# A minibinder on a Nudix hydrolase domain

The binder covers a patch of a Nudix hydrolase domain-containing protein where strands meet loops. The strands present tryptophan, proline, isoleucine and histidine side chains along with an aspartate, while the loops offer a mix of hydrophobic groups, charges and exposed backbone.

Target sequence: MRKSGFKPKLGQVDYTGIRWAPVINCVVKHKDKILIVKRSEKMKLYPNYWNGISGFLDDEKSLEEKVKDELKEEAGIAPEDIISIRVGQIFDEEAPKYNKTWIVHPVLVEVKTNKVKLDSEAQKYQWVGLKEARNFELLPGFGKVLDALFPGASEEGGTC

Starting binder sequence: NFRMSEEAQETLARLVTLAKVKGPGANIDGYIDAIEKMSDEELEQNLRVIRPINKRLYDSLLRIYEARQ

Modelled complex:
């Protein structure tokens, strides 16, 4: 007789009670602006912070398929409006408040449209310049997502 | 009531990341030592999580698990 714990469940992974969780964070870009969304006050994780479009990597979908699904569901952006998808440097983000370590997959998504339709998980959105985004109360670690996707903008090195 | 060690939890999350980055090319070669240190219960939890994520990684984990029985 097999052990009961050997029978894997179908569907999405539940990361509750697991400290380490892989996530995407999509920075949607239209022309020279990026999309930031203010998380609902009812969210269990990071209520009222400004963030990109994020989600758990919790099923069999490819990273590209997951990006398309999240943009459609959370921002109302159809896959046909996506110009390009680029994955940035993956990094760990400690979140001791939630007893989590996020393995963050930054994704830059260039789109043809600035029309957005939010779902109930966000209260509002804004298209902002890359530097302007830093003036908002960003979700902890979102600044590092921007750095990973736009490295020339934040780490201008040089002799001076 | 069962709780994986943080090392096993980290390995699980890294395997999911590998599945997303490498797709069909994902393999467990870099994690064999960590996987072999898992208890049977920890490996069962990894199997449960990995199954909906990536079949090749799941099959590889399953072979290690079954070889230990």
């Amino acid at each position: 007789m097999r052990k009961s714990g050997f029978k894997p469940k179908l569907g999405q992974v539940d990361y509750t009670g697991i400290r380490w969780a892989p996530v995407i964070n999509c920075v949607v870009k239209h022309k020279d602006k990026i999309l930031i969304v203010k998380r609902s006050e009812k969210m269990k994780l990071y209520p009222n912070y400004w963030n990109g479009i994020s989600g758990f990597l919790d099923d069999e979908k490819s990273l590209e398929e997951k990006v398309k699904d999240e943009l459609k569901e959370e921002a109302g952006i159809a896959p046909e409006d996506i110009i390009s998808i680029r994955v940035g440097q993956i990094f760990d983000e400690e979140a001791p408040k939630y007893n989590k370590t996020w393995i963050v997959h930054p994704v830059l998504v260039e789109v043809k449209t600035n029309k957005v339709k939010l779902d109930s998980e966000a209260q509002k959105y804004q298209w902002v310049g890359l530097k302007e985004a830093r003036n908002f109360e960003l979700l902890p670690g979102f600044g590092k997502v921007l750095d990973a996707l736009f490295p020339g903008a934040s780490e201008e090195g040089g002799t001076c | 009531n069962f709780r994986m060690s943080e090392e096993a939890q980290e390995t699980l999350a890294r395997l999911v990341t590998l599945a997303k980055v490498k797709g069909p090319g994902a393999n467990i070669d870099g994690y064999i030592d960590a996987i072999e240190k898992m208890s049977d219960e920890e490996l069962e939890q990894n199997l449960r999580v990995i199954r909906p994520i990536n079949k090749r990684l799941y099959d590889s984990l399953l072979r290690i698990y079954e070889a230990r029985q």

All structures and outcomes here are computed predictions, with no affinity measurements behind them.

The binder's first helix lies across target Trp20, Pro22, Ile103 and His105, and its third helix meets the loops at target Val13 and Asp59. Each round makes several substitutions in the binder and is compared with the template, the best design up to that point.

## The first helix and the loop-facing third helix

What happens with Lys20Glu, Asp40Glu and Arg51Ala? Predicted affinity falls sharply, and no reliable complex emerges. In the template, Lys20 of the first helix rests against target Leu57 and Leu63 and hydrogen bonds to the backbone of target Asp59 and Lys61. Glutamate cannot donate such bonds and brings negative charge to an acidic loop, a likely cause given that binder Asp40 and Arg51 have no lasting contacts.

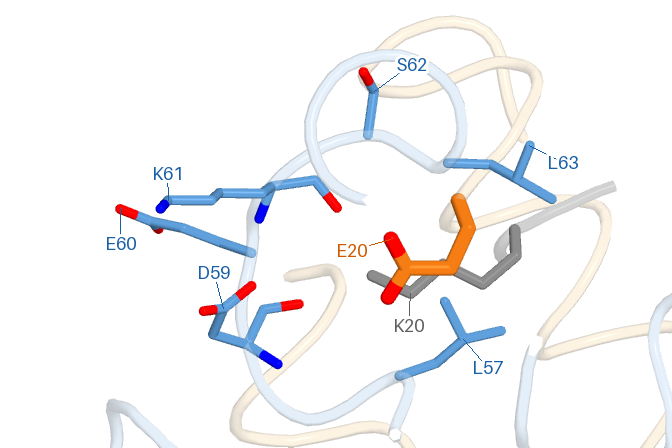
Lys20Glu is shown near target Leu57, Asp59, Lys61 and Leu63, with the old side chain gray, the new one orange and target residues blue. Each close-up shows one of several predicted models, with close polar atoms joined by dashes; the text follows the consensus of the predictions, so the two can differ.

How do Lys20Tyr, Arg51Tyr and Ile53Asn fare? They come out far behind in the prediction, with the binder's placement uncertain. Tyrosine lacks lysine's flexible reach and charged tip, while asparagine offers less nonpolar surface where Ile53, on the third helix, leans on target Asp59. Either loss could matter.

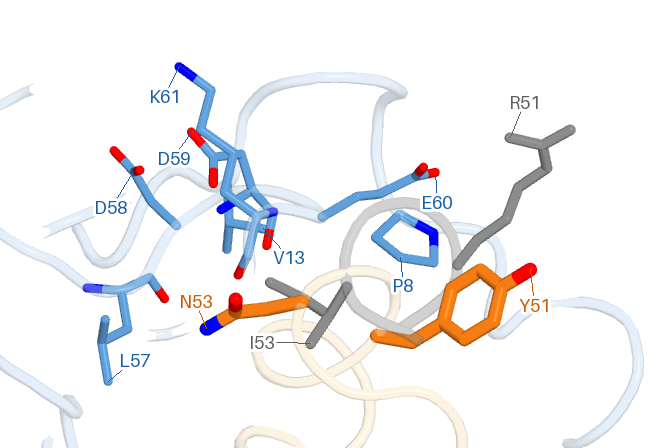
Ile53Asn and Arg51Tyr appear with target Pro8, Val13 and Asp59.

What about Arg3Phe with Arg51Tyr? Predicted binding is essentially unchanged, so the template stays. Binder position 3, in a loop, remains free of the target. Tyr51 now meets target Pro8, and binder Glu44 and Arg48 reach target Phe6, without evident benefit. This suggests that Arg51Tyr is not the main problem in the previous round.

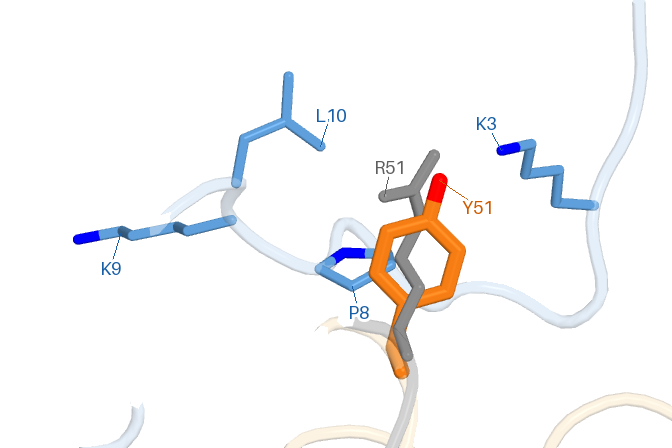
Arg51Tyr is drawn beside target Lys3, Pro8, Lys9 and Leu10.

What follows from Gln9Lys, Asp40Asn and Asp59Glu in the binder? Predicted binding is much weaker, and the complex is poorly defined. Of the three original residues, only Gln9 on the first helix holds the target, touching its Ile18 and hydrogen bonding to its Arg19 backbone. Lysine may suit that bond less well and be repelled by the arginine.

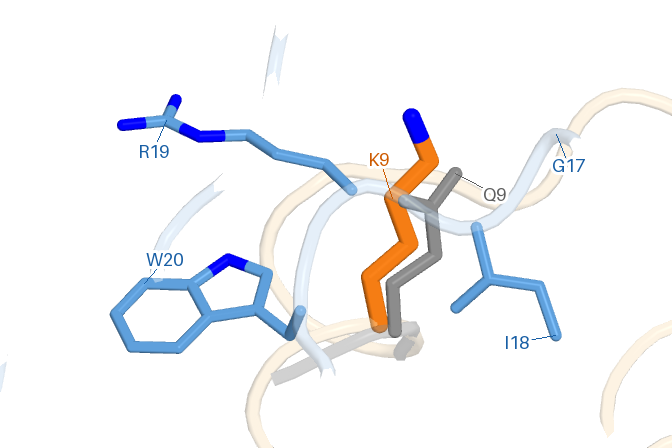
Gln9Lys, overlaid on the template's pose, is shown with target Ile18, Arg19 and Trp20.

Where do Thr17Leu and Pro52Trp leave the design? It falls far behind in the prediction and has no dependable pose. Binder Thr17 both contacts and hydrogen bonds to target His105, and leucine lacks the hydroxyl for that bond. Binder Pro52 only grazes target Gly11, Asp59 and Glu60, but a tryptophan there might crowd the loops.

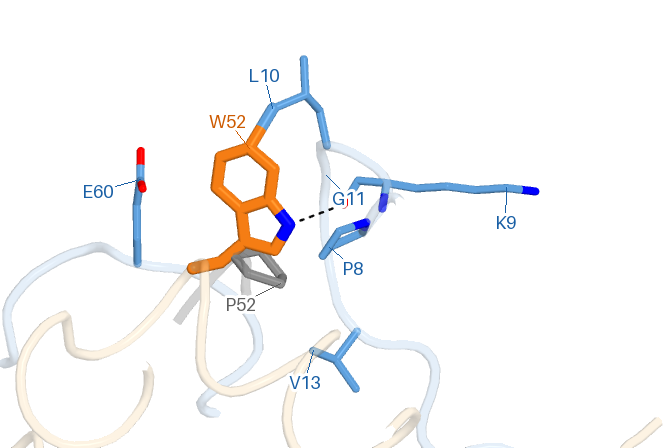
Pro52Trp is seen among target Leu10, Gly11, Val13 and Glu60.

## Around target Trp20 and the neighbouring strands

What is the effect of Glu10Val, Glu44Asp and Arg48Trp? The set is expected to reduce affinity greatly. Val10 keeps glutamate's contact with target Trp20. On the third helix, two previously free positions approach the target: Trp48 lies against its Lys7 and Pro8, and Asp44 brushes its Arg2 and Lys3. Binder Lys20 even gains a salt bridge to target Asp59, so the contacts do not explain the decline.

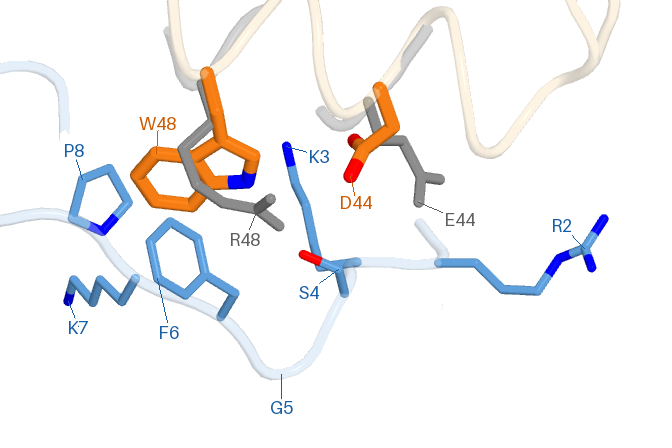
Arg48Trp and Glu44Asp are displayed with the target stretch from Arg2 to Pro8.

How does the prediction respond to Glu10Asp, Val49Leu and Tyr65Ala? Predicted affinity drops steeply. The shorter Asp10 still touches target Trp20, binder position 49 shifts from target Val13 to Ile18, and position 65, on the fourth helix, stays off the interface. Altered fit at 10 or 49 is plausible, but no clear cause stands out.

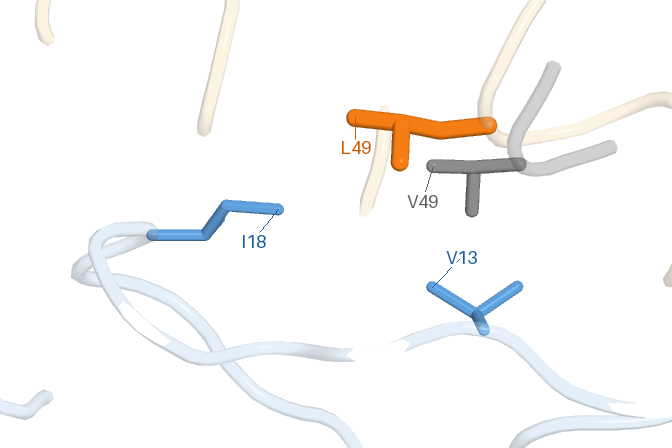
Val49Leu is shown with target Val13 and Ile18.

What do Arg14Tyr, Pro52Asn and Tyr65Val do? They make predicted binding far weaker, leaving no convincing arrangement of the two proteins. Binder Arg14 normally forms a salt bridge with target Asp92 and lies against target Ile103, and tyrosine cannot supply that charge. The changes at the marginal Pro52 and the noncontacting Tyr65 could also affect the binder's shape.

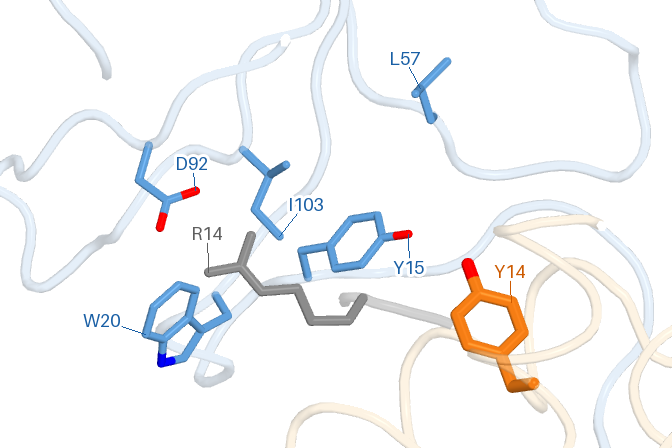
Arg14Tyr, placed on the template's pose, appears near target Trp20, Asp92 and Ile103.

And Glu10Met together with Ala13Phe? This pair comes out far behind in the prediction, without a settled binding mode. Both original residues sit on the first helix against target Trp20. Alanine's small methyl group allows a close approach, so a phenyl ring may push the helix away, though methionine's share is unknown.

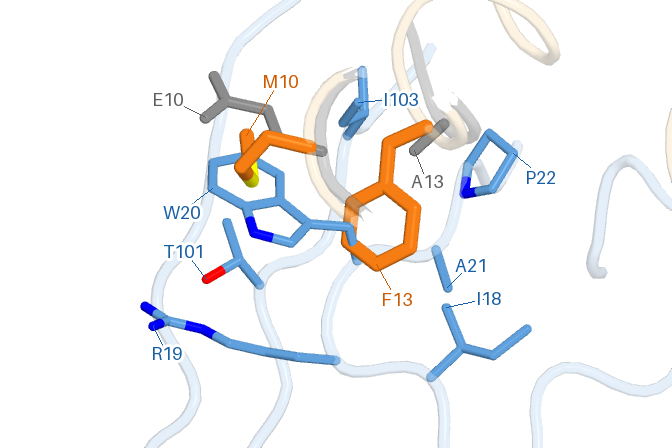
Ala13Phe and Glu10Met are superimposed on the template's pose beside target Trp20, Pro22 and Ile103.

What comes of Glu10Tyr, Arg14Ile and Lys20Gly? Predicted affinity falls a long way, and the binder cannot be placed reliably. The substitutions alter a partner of target Trp20, remove the charge paired with target Asp92 and delete the side chain that reaches the target's Asp59 loop. Glycine may also destabilize the helix.

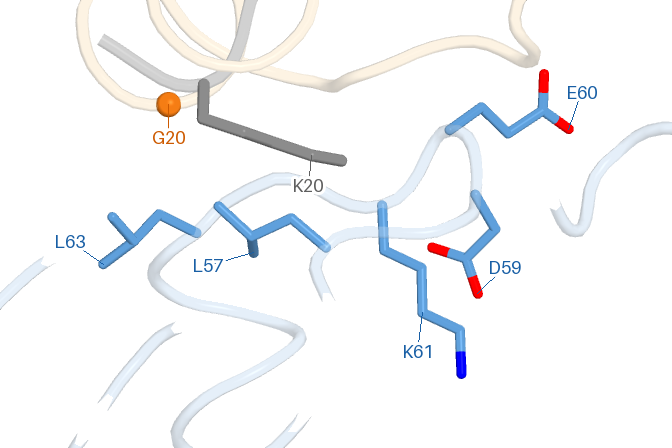
Lys20Gly is pictured with target Leu57, Asp59, Lys61 and Leu63.

How do Arg14Trp, Glu44Leu and Val49Gln compare with the template? Predicted binding is weaker, though by less than in the other rounds that replace Arg14. Trp14 loses the salt bridge but keeps target Ile103 and adds target Ile90. Leu44 picks up target Phe6, while Gln49 retains target Val13 and hydrogen bonds to the target's Asp14 backbone. These additions may partly offset the missing charge pair.

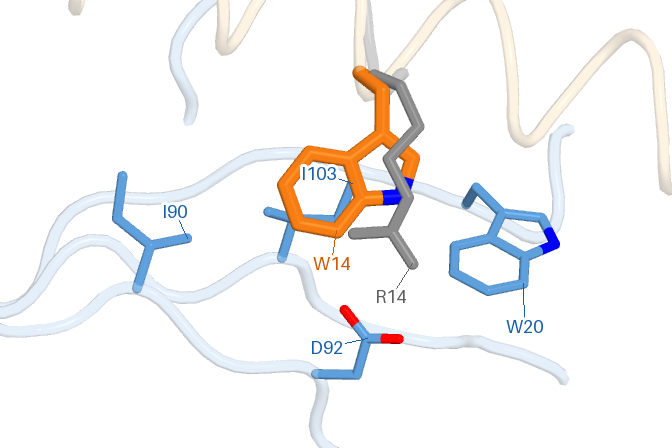
Arg14Trp is drawn with target Trp20, Ile90, Asp92 and Ile103.

What if the substitutions are Arg14Val and Thr17Ser? They are expected to reduce affinity severely, and the pose becomes doubtful. Valine cannot pair with target Asp92. Serine keeps a hydroxyl for target His105 but lacks threonine's methyl group, so both changes probably thin the packing against the strands.

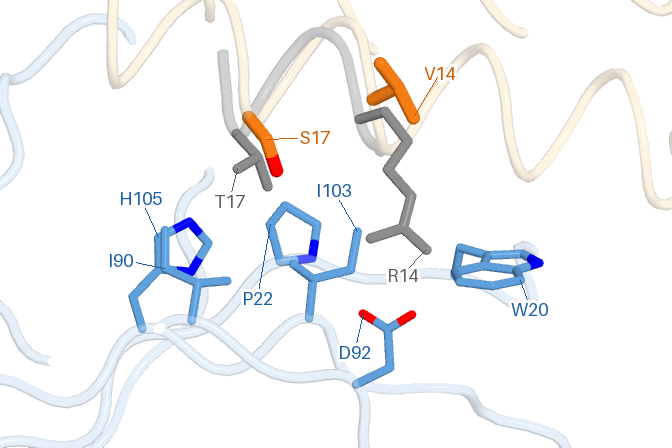
Thr17Ser and Arg14Val appear with target Asp92, Ile103 and His105.

## The target's loops and the edges of the interface

What happens with Ile53Met and Tyr65Leu? Predicted affinity rises sharply, and this variant becomes the template. Met53 rests on target Asp59 as isoleucine does, and Leu65, like tyrosine, makes no sustained contact. The unbranched, flexible methionine may fit the loop better, but the contacts do not establish this, and the round does not separate the two substitutions.

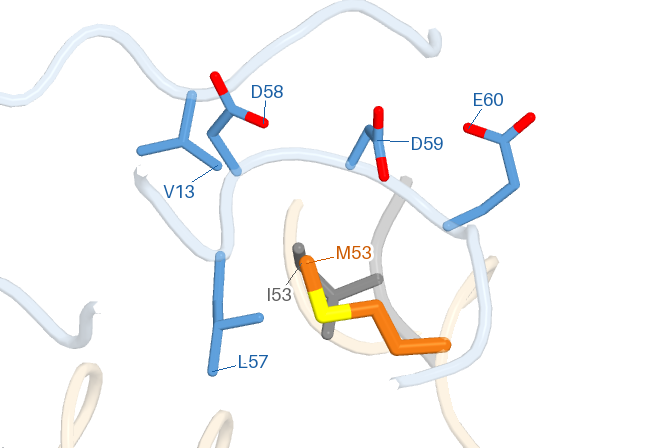
Ile53Met is shown beside target Val13, Leu57, Asp59 and Glu60.

How do Thr17Glu and Lys20Tyr fare on this template? Predicted binding is far weaker, with no trustworthy complex. Glutamate puts a longer, charged group where threonine bonds to target His105. Tyrosine removes the amine that binds the backbone of target Asp59 and Lys61. Either could unseat the first helix.

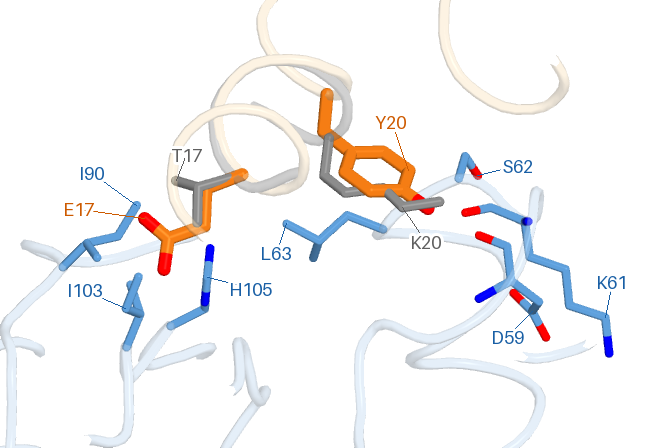
Lys20Tyr and Thr17Glu, laid over the template's pose, are shown with target Asp59, Lys61, Leu63 and His105.

What about Gln9Arg with Leu47Lys? The variant comes out far behind in the prediction. Arg9 keeps target Ile18 but loses glutamine's backbone bond to target Arg19 and the contact it has with target Trp20 in this template. Binder Glu6 also stops packing against that arginine. Position 47 stays clear of the target, although replacing its leucine with a charge could disturb the binder's fold.

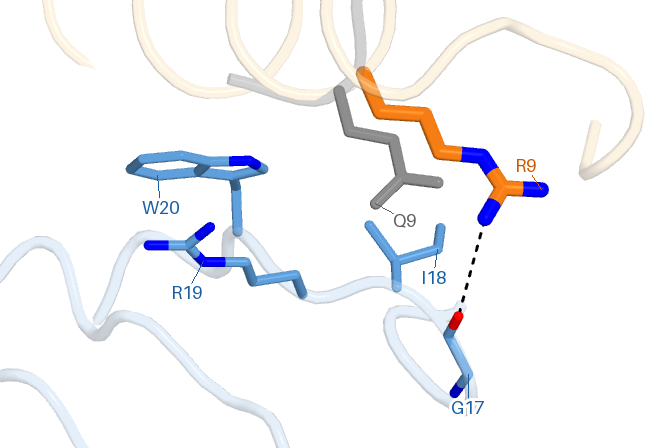
Gln9Arg is seen alongside target Gly17, Ile18, Arg19 and Trp20.

Where do Gln9Val, Val21Leu and Met53Arg lead? Predicted affinity falls heavily. Val9 retains target Ile18 and Trp20 but loses the backbone bond, while Leu21 turns a glancing contact with target Ile90 into a steady one. Arg53 keeps target Asp59, adds target Glu60 and hydrogen bonds to the target backbone at Gly11, Asp58 and Asp59. Losing glutamine's bond, or stripping water from arginine, may outweigh these gains.

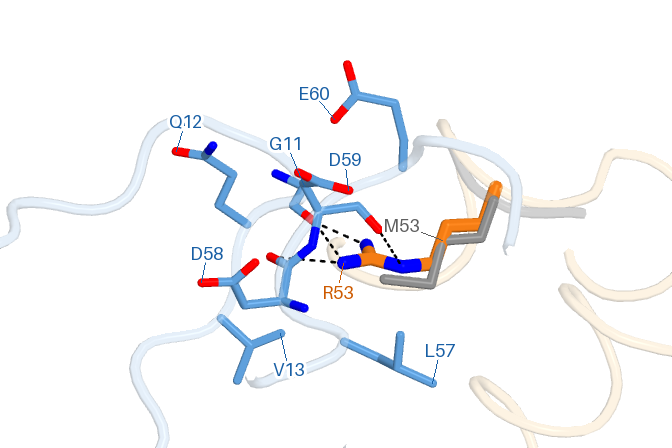
Met53Arg is displayed among target Gly11, Asp58, Asp59 and Glu60.

What results from Lys20Asp and Pro52Tyr? The pair is expected to reduce affinity greatly, and the binder's position is unresolved. Aspartate is short and negative, a poor substitute for lysine at the target's Asp59 loop. In this template Pro52 nestles against target Leu10 and Glu60, where tyrosine may be too bulky.

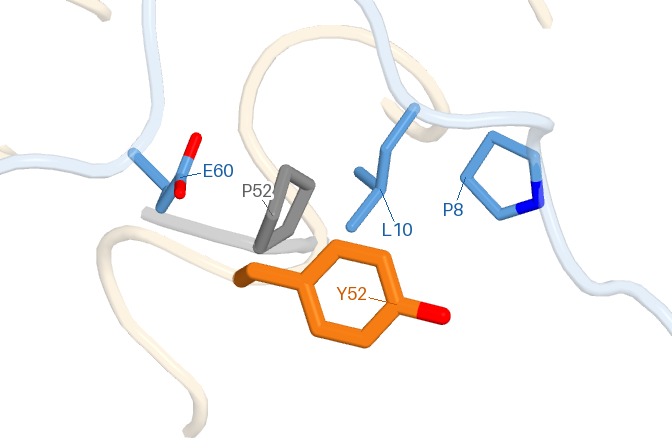
Pro52Tyr is overlaid on the template's pose with target Pro8, Leu10 and Glu60.

How does the design respond to Gly25Lys, Ile50Phe and Leu65Tyr? It comes out ahead in the prediction and becomes the template. None of these positions, in a loop, the third helix and the fourth helix respectively, holds the target before or after, and binder Glu6 loses packing on target Arg19 while still forming a salt bridge to it. The contacts do not explain the gain, which may arise within the binder's fold.

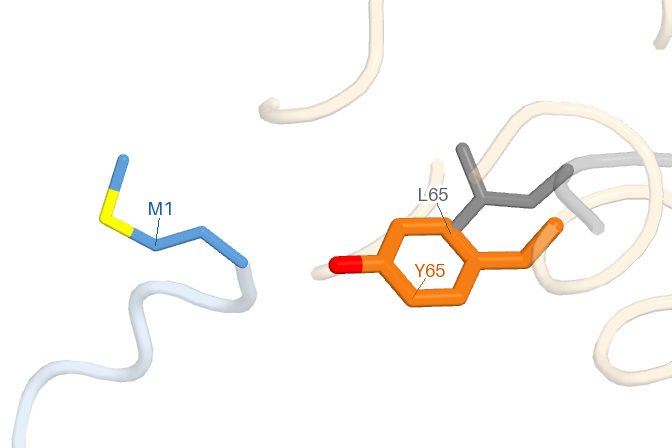
Leu65Tyr is drawn with target Met1.

## The whole interface

The best design overall carries Gly25Lys, Ile50Phe and Ile53Met, with tyrosine restored at position 65. Its predicted binding is far stronger than that of the start, and its interface is modelled with confidence.

Its sequence is: NFRMSEEAQETLARLVTLAKVKGPKANIDGYIDAIEKMSDEELEQNLRVFRPMNKRLYDSLLRIYEARQ

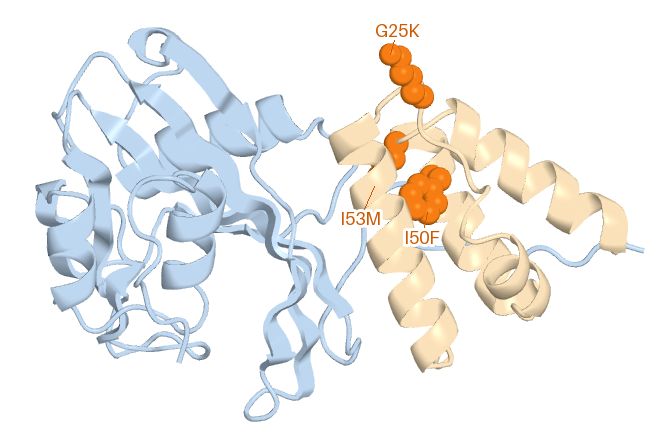
The final complex shows the target in pale blue and the binder in pale orange, with side chains that differ from the start as orange spheres.

What does this target want from a binder? The predictions favor a first helix that combines close packing with well-placed polar groups. Gln9 supplies a neutral amide for the target's Arg19 backbone, Thr17 a compact hydroxyl-bearing side chain for target His105, and Lys20 a long, positive donor for the backbone of target Asp59 and Lys61. Binder Glu6 and Arg14 pair with target Arg19 and Asp92, respectively. Binder Glu10, the small Ala13 and Val16 cover target Trp20 and Pro22.

On the third helix, the predictions favor flexible, nonpolar Met53, now against target Glu60, with compact Val49 on target Val13 and Pro52 on target Leu10, Gly11 and Glu60. Binder Arg48 also contacts target Leu10 and forms a backbone hydrogen bond with target Gly11.

Because the substitutions come in groups, these individual preferences remain inferences. The predictions disfavor designs that replace binder Gln9, Arg14, Thr17 or Lys20, or put large rings at positions 13 and 52. They favor preserving the first helix's hydrogen bonds and salt bridges over adding contacts at the rim.